# Mutating a minibinder against a Demequina phospholipid-binding protein

The target was a PBP family phospholipid-binding protein from Demequina, or possibly one domain of it.

Target sequence: MRRHIGSALVITLLVAGCGTTADDAGGVQASLTVTSDDFANGTELPAWATANALGGQCTGDNTNPELTWESPSAATEGFALTLIDPDAHNFVHWMLADIPASTTAIARGGSDAVSGVGGKSSLSSTYDGTYFGPCPPGPDHHYVFTLYALDAPLNLEQGFSLADLKDAMRGHVLAEGALTGLRSGPA

Starting binder: MSDLLTPEEQKIAKKLIKELGFTEKELKRLKLMIEISFYILIQNNKDPITEEQLRKAFEIVGKFR

Predicted complex (target, then binder):
């Protein structure tokens, strides 16, 4: 059978796109603004945010960019975060659930210190709940950081899948927002 | 073996591991490098990964043995 890593997992990523405004023209989108001090939405990720592996084939520092967001309301009980490459069969680079409602930023390089429950990495359980950086071999890939504000704890277990997250969030999402970084490999 | 590969690709990978003489100690130490090499192969590839592509990946990883 052909490889289908995460491809059957259709999270509708047609959310309020790039941390701009448009609350809602025709969708059910309460928006949540996500920004970074390290890159602008729709621009290239810093080189240091790419993976550091294979003795120089992936030459970055494997360091997550800074993220900042705002809580959409006092009803927020927590957040979930995904970092997904939809151009690589929805490869999951980073996933967290039950980030405390008091947490509205993640420092550059702080992925290991974020309070929450770690979700399954597509690469290796070594990276469950922590950042594994891009390492694309060719054309532009999109790396979509998505924040979800939730009205209840999800109480997922360490190593939960993207499907588990999607199911647990159903009916609980107050707002969501995305910040997209780009990265290419050598031409 | 890696969940990134199809069952048929895993069979080829196991054959290459034996042919190229990787030991269990080396495979454990290099596990993450091997997973990253497979991630690189699958990102833009619609077709099954060929034996030639897997061989090249293991030869690159083998430089760290």
């Amino acid at each position: 059978m052909r490889r289908h890593i995460g491809s059957a997992l259709v999270i509708t990523l047609l959310v309020a796109g790039c941390g701009t405004t448009a609350d809602d023209a025709g969708g059910v989108q309460a928006s949540l603004t996500v920004t970074s001090d390290d890159f602008a939405n729709g621009t290239e990720l810093p080189a240091w945010a790419t993976a550091n592996a294979l003795g120089g084939q992936c030459t970055g520092d494997n360091t997550n960019p800074e993220l900042t967001w705002e809580s959409p309301s006092a009803a927020t009980e927590g957040f979930a975060l995904t970092l997904i490459d939809p151009d690589a069969h929805n490869f999951v680079h980073w996933m967290l659930a039950d980030i405390p409602a008091s947490t509205t930023a993640i420092a550059r390089g702080g992925s290991d210190a974020v309070s929450g429950v770690g979700g399954k990495s597509s690469l290796s359980s070594t990276y469950d709940g922590t950042y594994f950086g891009p390492c694309p071999p060719g054309p532009d890939h999109h790396y979509v950081f998505t924040l979800y504000a939730l009205d209840a704890p999800l109480n997922l277990e360490q190593g939960f899948s993207l499907a588990d997250l999607k199911d647990a969030m159903r009916g609980h999402v107050l707002a969501e927002g995305a910040l997209t970084g780009l990265r290419s490999g050598p031409a | 073996m890696s969940d990134l590969l199809t069952p048929e690709e895993q069979k080829i990978a196991k054959k290459l591991i034996k042919e190229l003489g990787f030991t269990e100690k080396e495979l454990k130490r290099l596990k993450l490098m091997i997973e990253i090499s497979f991630y690189i192969l699958i990102q833009n590839n619609k077709d099954p990964i060929t034996e030639e592509q897997l061989r090249k990946a293991f030869e690159i990883v083998g430089k760290f043995r």

All structures and outcomes here are model predictions, and experiments might show different effects on binding.

## 1. Leu32 and Glu35

The first mutant had isoleucine in place of Leu32 and proline in place of Glu35, both in the binder's second helix. The leucine had rested on target Tyr127, and the glutamate on target Leu123. It scored far below the starting design, which remained the reference, and could not be placed reliably on the target. Both replacements favor a helix less than the originals, so either may have disturbed this binding surface.

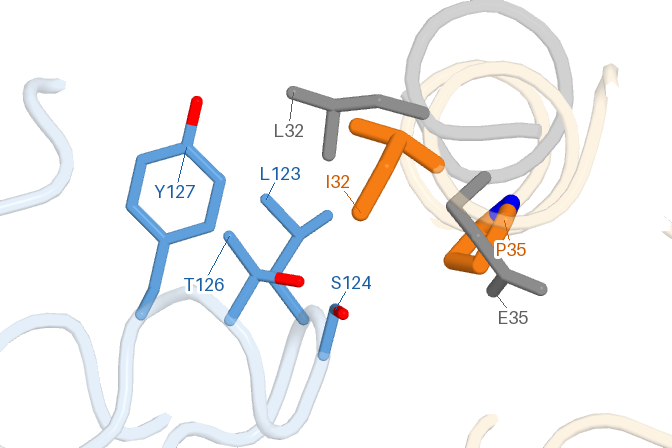
Binder Ile32 and Pro35 near target Leu123 and Tyr127, with old side chains gray, new ones orange and target residues blue. These views use one predicted model apiece and draw its polar contacts as dashes; the text follows the consensus of the predictions, so the two can differ.

## 2. Ile36 and Ile40

Next came valine in place of Ile36 and glutamate in place of Ile40, on the same helix. Ile36 had nestled among target Ala53, Leu54, Leu123 and Phe132, while Ile40 met target Cys58 and Cys135. The pair scored below the reference and was dropped. No dependable binding mode emerged, plausibly because a smaller side chain and a new charge both suited this nonpolar patch poorly.

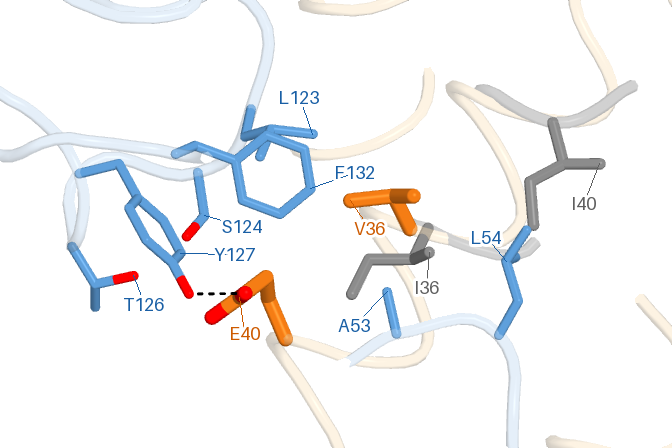
Binder Val36 and Glu40, with target Ala53, Leu54, Leu123 and Phe132.

## 3. Asn44 and Phe64

This mutant carried glutamate in place of Asn44, in the loop after the second helix, and histidine in place of Phe64, in the third helix. The asparagine had grazed target Pro137 and Gly138, and the phenylalanine had lain against target Leu54 and Gly55. It scored above the reference and replaced it.

Glu44 now packed against target Pro137, perhaps thanks to its longer reach. His64 only brushed target Leu54, which binder Ile36 no longer touched. The loop's gain may have outweighed those losses, but neither mutation was tested alone.

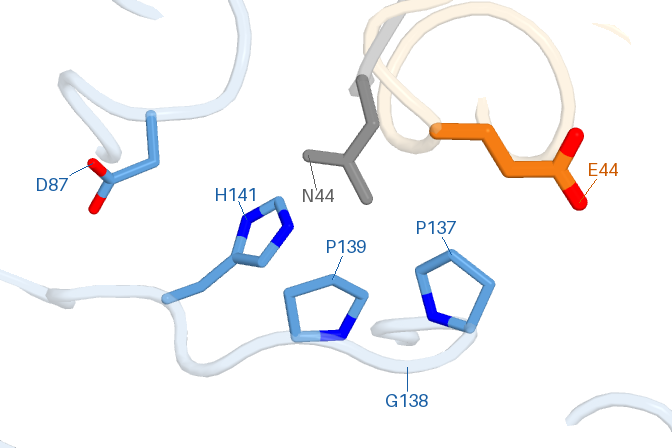
Binder Glu44 beside target Pro137, Gly138 and His141.

## 4. Tyr39 and Gln43

Tryptophan went in place of both Tyr39 and Gln43 in the second helix. Tyr39 had packed among target Phe91, His93, Leu123, Phe132 and Cys135. Gln43 had touched target Pro137 and made a backbone hydrogen bond with target His141, and both residues had hydrogen-bonded to the backbone of target Cys135.

The mutant scored far below the reference, with no trustworthy placement. Two bulky indoles probably could not reproduce the close fit and hydrogen-bond geometry.

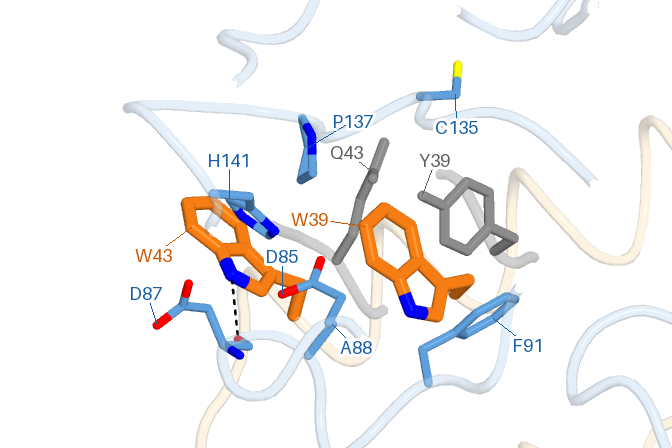
Binder Trp39 and Trp43 near target Phe91, Cys135, Pro137 and His141.

## 5. Thr6 and Ile36

Here the binder had valine in place of Thr6, a loop residue touching target Arg2, and leucine in place of Ile36, which contacted target Ala53, Leu123 and Phe132. The result scored far below the reference.

The binder shifted, Val6 found no lasting partner, and Leu36 traded target Ala53 for Leu54. Target Arg3 lost its salt bridge with binder Glu9 and its packing with binder Ile42. Leucine's different branching may have reseated the helix, though losing the threonine hydroxyl could also have mattered.

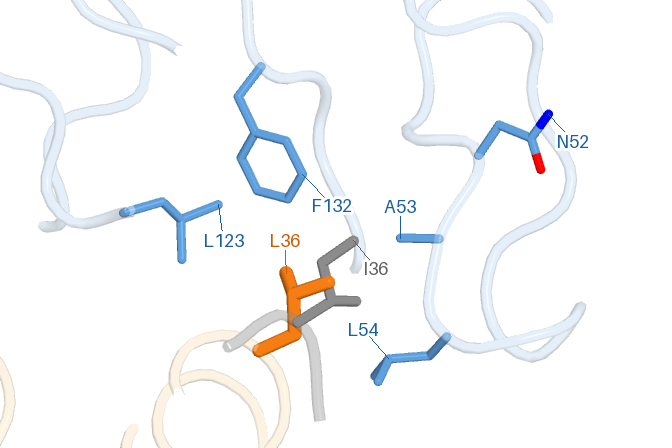
Binder Leu36 among target Ala53, Leu54, Leu123 and Phe132.

## 6. Leu5 and Met33

The mutations were phenylalanine in place of Leu5, in the binder's opening loop, and isoleucine in place of Met33, in its second helix. Leu5 had skimmed target Arg3, and Met33 had leaned on target Leu54. Together they scored far below the reference, leaving the binder's position uncertain. Both kept their nonpolar character, and the old contacts offered no clear explanation.

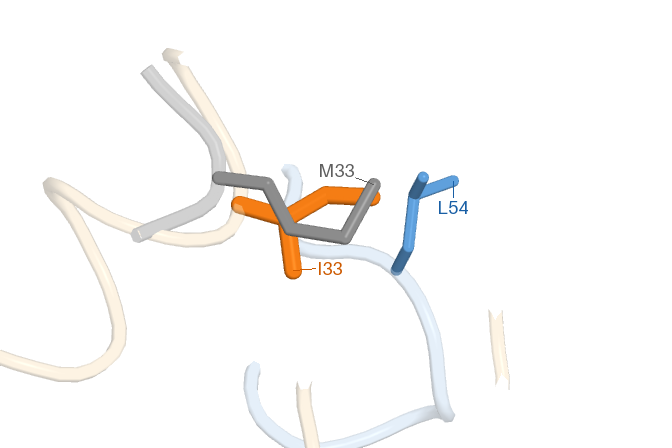
Binder Ile33 next to target Leu54.

## 7. Leu4 and Asp47

Two loops changed, with lysine in place of Leu4 and glutamate in place of Asp47. Leu4 had packed on target Phe91 and made a backbone hydrogen bond with target Arg3, while Asp47 had formed a salt bridge with target Arg2. This mutant scored far below the reference and yielded no credible complex. Glutamate preserved the charge, so replacing leucine's nonpolar tip with a charged one was the likelier cause.

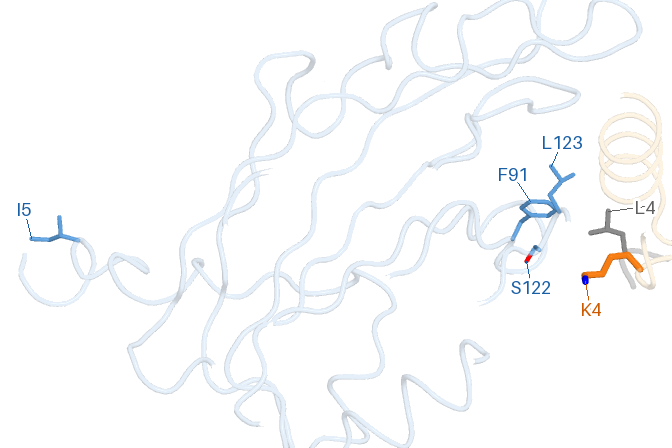
Binder Lys4 near target Ile5, Phe91 and Leu123.

## 8. Glu44 and Asn45

The loop after the second helix received arginine in place of Glu44 and methionine in place of Asn45. The glutamate had sat against target Pro137, and the asparagine had just reached target His89. The combination scored far below the reference, and its docking was unreliable. Reversing the charge at 44 or removing the polar group at 45 may have unsettled the loop.

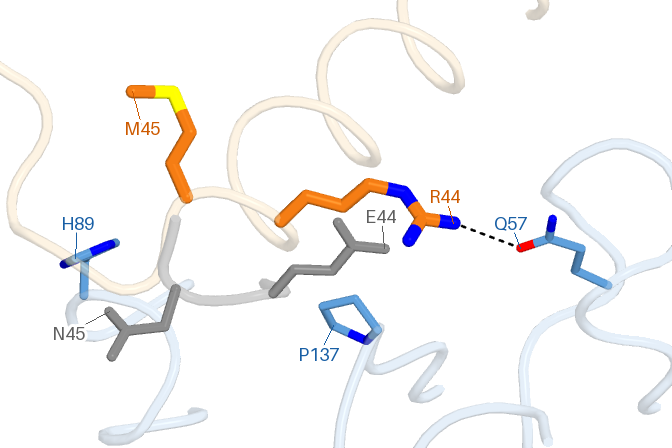
Binder Arg44 and Met45, with target Gln57, His89 and Pro137.

## 9. Glu35 and Glu44

This mutant had glutamine in place of Glu35 and tryptophan in place of Glu44. Besides packing on target Leu123, Glu35 had hydrogen-bonded to target Ser124, while Glu44 had touched target Pro137. It scored far below the reference, with no convincing position on the target. Glutamine is a weaker hydrogen-bond acceptor than glutamate, and tryptophan may have crowded the loop, so either could have been responsible.

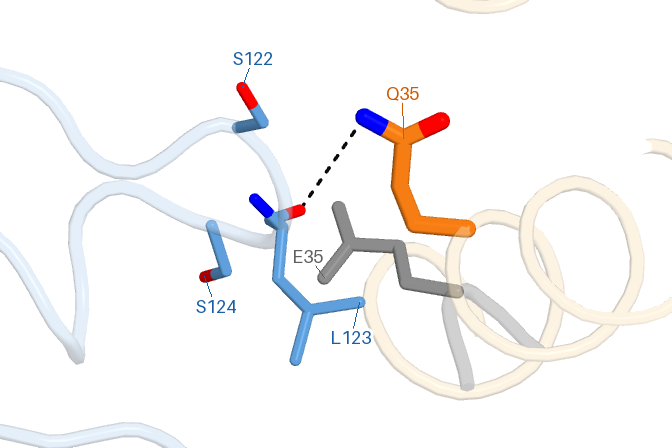
Binder Gln35 beside target Ser122, Leu123 and Ser124.

## 10. Leu32 and Glu35

Valine in place of Leu32, the partner of target Tyr127, was combined with arginine in place of Glu35, the partner of target Leu123 and Ser124. The mutant scored far below the reference and could not be docked with confidence. Like proline and glutamine, arginine removed the carboxylate at 35, suggesting that this group mattered, although a second mutation was present each time.

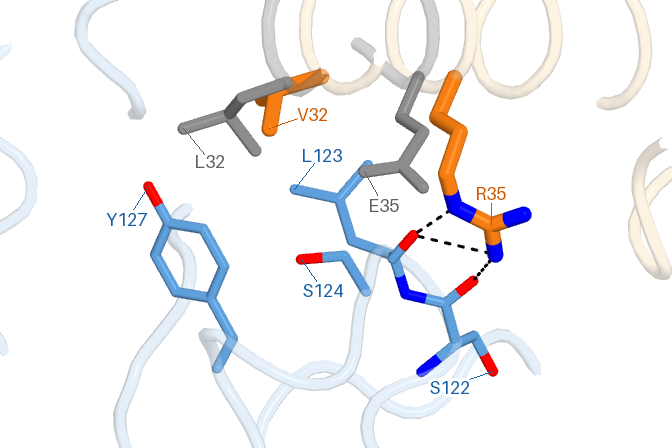
Binder Arg35 and Val32 near target Leu123, Ser124 and Tyr127.

## 11. Leu4 and Leu5

The opening loop took phenylalanine in place of both Leu4 and Leu5. Leu4 had engaged target Phe91 and Arg3, whereas Leu5 had only glanced off the same arginine. This version scored far below the reference, and no well-defined complex was predicted. Neighboring rings may have been too bulky here. Phe5 had also been present in mutant 6, making it a suspect in both.

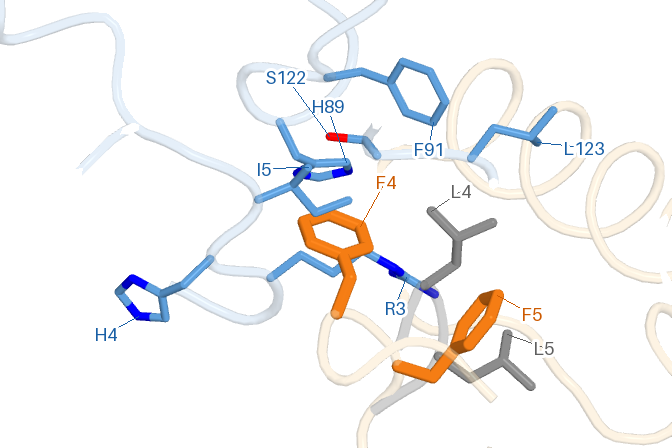
Binder Phe4 and Phe5, laid onto the earlier design's pose, near target Arg3, Ile5 and Phe91.

## 12. Asn45 and Lys46

The next mutant had lysine in place of Asn45 and isoleucine in place of Lys46. These loop residues had made, respectively, a faint contact with target His89 and a backbone hydrogen bond with target Arg2. It scored far below the reference, without a reliable binding mode. Branched isoleucine might have restricted the loop's backbone, but such sparse contacts did not settle the cause.

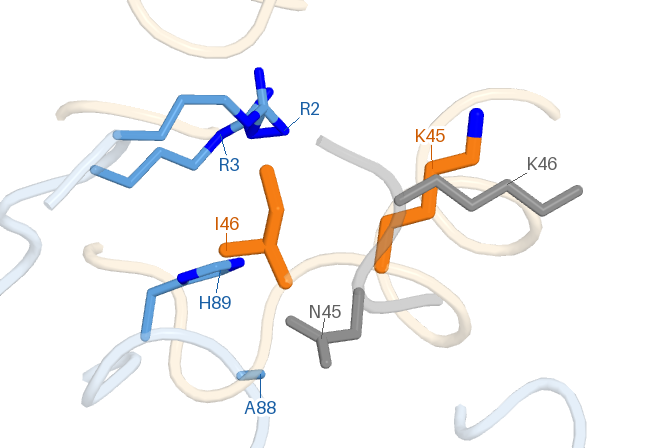
Binder Lys45 and Ile46, laid onto the earlier design's pose, near target Arg2 and His89.

## 13. Met33 and Ile42

The second helix was given lysine in place of Met33, which touched target Leu54, and leucine in place of Ile42, which packed on target Arg3 and Phe91. The pair scored far below the reference. Lys33 still reached target Leu54, but Leu42 held no consistent contact. That pointed to side-chain shape at 42, without clearing the new charge at 33.

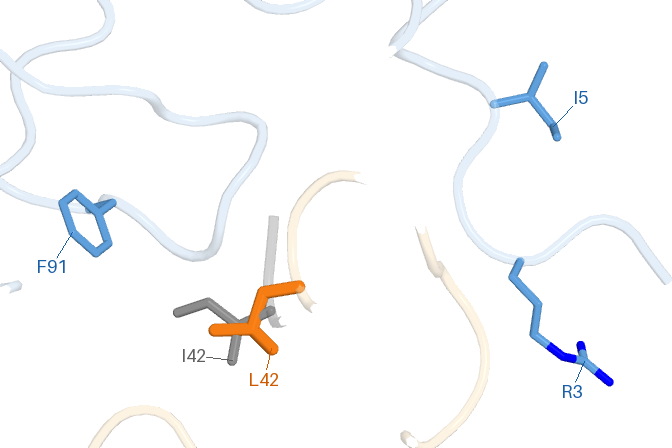
Binder Leu42 with target Arg3, Ile5 and Phe91.

## 14. Asn45 and Asp47

Arginine in place of Asn45 was paired with glutamate in place of Asp47. In this loop, the asparagine had lightly touched target His89, and the aspartate had packed and formed a salt bridge with target Arg2. The mutant scored above the reference, and both mutations were carried forward.

Arg45 made a backbone hydrogen bond with target His89, while Glu47 had no steady partner. Binder Gln43 gained target Ala88, and binder Glu44 gained target His141. Meanwhile, binder Ile36 lost target Leu123, and binder Glu9 and Ile42 both let go of target Arg3.

The loop seemed to have settled against the two target histidines at the expense of the target's N-terminal contacts. Positive charge alone was an unlikely explanation, given the lysine in mutant 12. The result also strengthened the case against Lys4 in mutant 7, which shared Glu47.

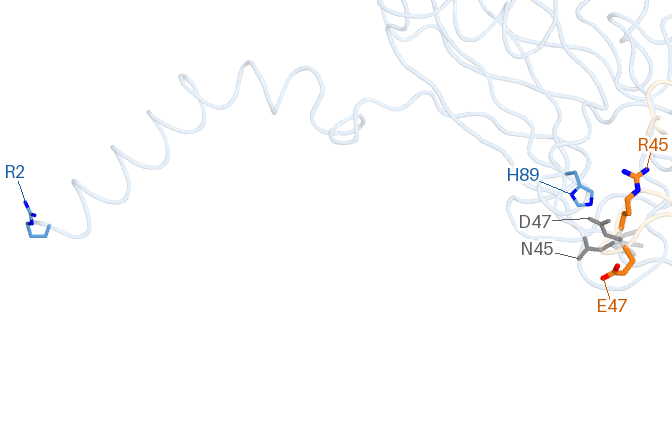
Binder Arg45 and Glu47, with target Arg2 and His89.

## 15. Leu32 and Met33

This mutant put lysine in place of Leu32 and proline in place of Met33, where the second helix met target Tyr127 and Leu54, respectively. It scored above the reference and took over.

Both new residues kept those partners, and binder His64 now packed against target Leu54. Lysine's long stem can lie along an aromatic ring, which the shorter isoleucine and valine may have managed less well. Proline usually strains a helix, but here it might have adjusted the fit around target Leu54. Their separate contributions were unresolved.

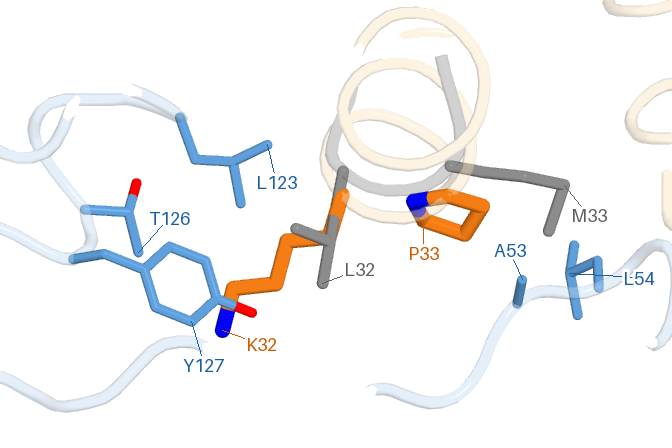
Binder Lys32 and Pro33 near target Leu54 and Tyr127.

## The resulting design

Mutant 15 was the best overall, scoring far above the start with a confidently predicted interface. It carried Lys32, Pro33, Glu44, Arg45, Glu47 and His64.

Final binder: MSDLLTPEEQKIAKKLIKELGFTEKELKRLKKPIEISFYILIQERKEPITEEQLRKAFEIVGKHR

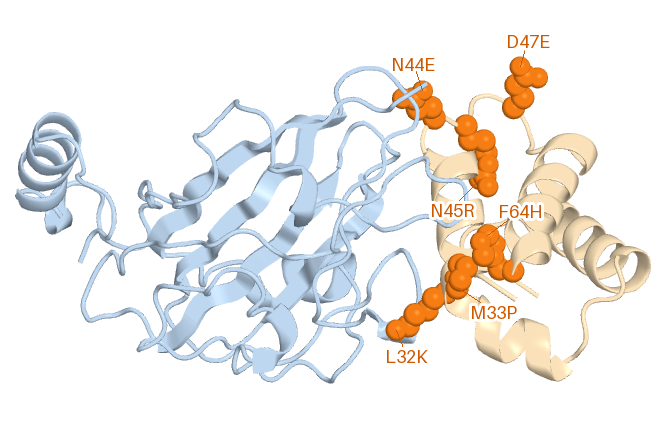
The final complex, with the target pale blue, the binder pale orange and side chains that differ from the start as orange spheres.

## What this target wants

The predictions favored a helix with a closely fitted, largely nonpolar face. At its center, binder Tyr39 packed among target Phe91, His93, Leu123 and Phe132 and joined binder Gln43 in hydrogen-bonding to the backbone of target Cys135. Isoleucines suited binder positions 36, 40 and 42, against target Ala53 and Phe132, Gln57 and Cys135, and Phe91, respectively.

Around that core, long polar side chains were favored: binder Lys32 on target Tyr127, Glu35 hydrogen-bonded to target Ser124, Glu44 packed on target Pro137 and hydrogen-bonded to His141, and Arg45 making a backbone hydrogen bond with target His89. Binder Pro33, Ile60 and His64 gathered around target Leu54. Salt bridges to target Arg2 and Arg3 appeared dispensable.

The predictions argued against tryptophan at binder positions 39, 43 and 44, removing the acid at 35 or 44, adding one at 40, and replacing Leu4 or Leu5. Even isoleucine-to-leucine swaps at 36 and 42 looked risky. Because mutations always came in pairs, these preferences remained inferences about any single position.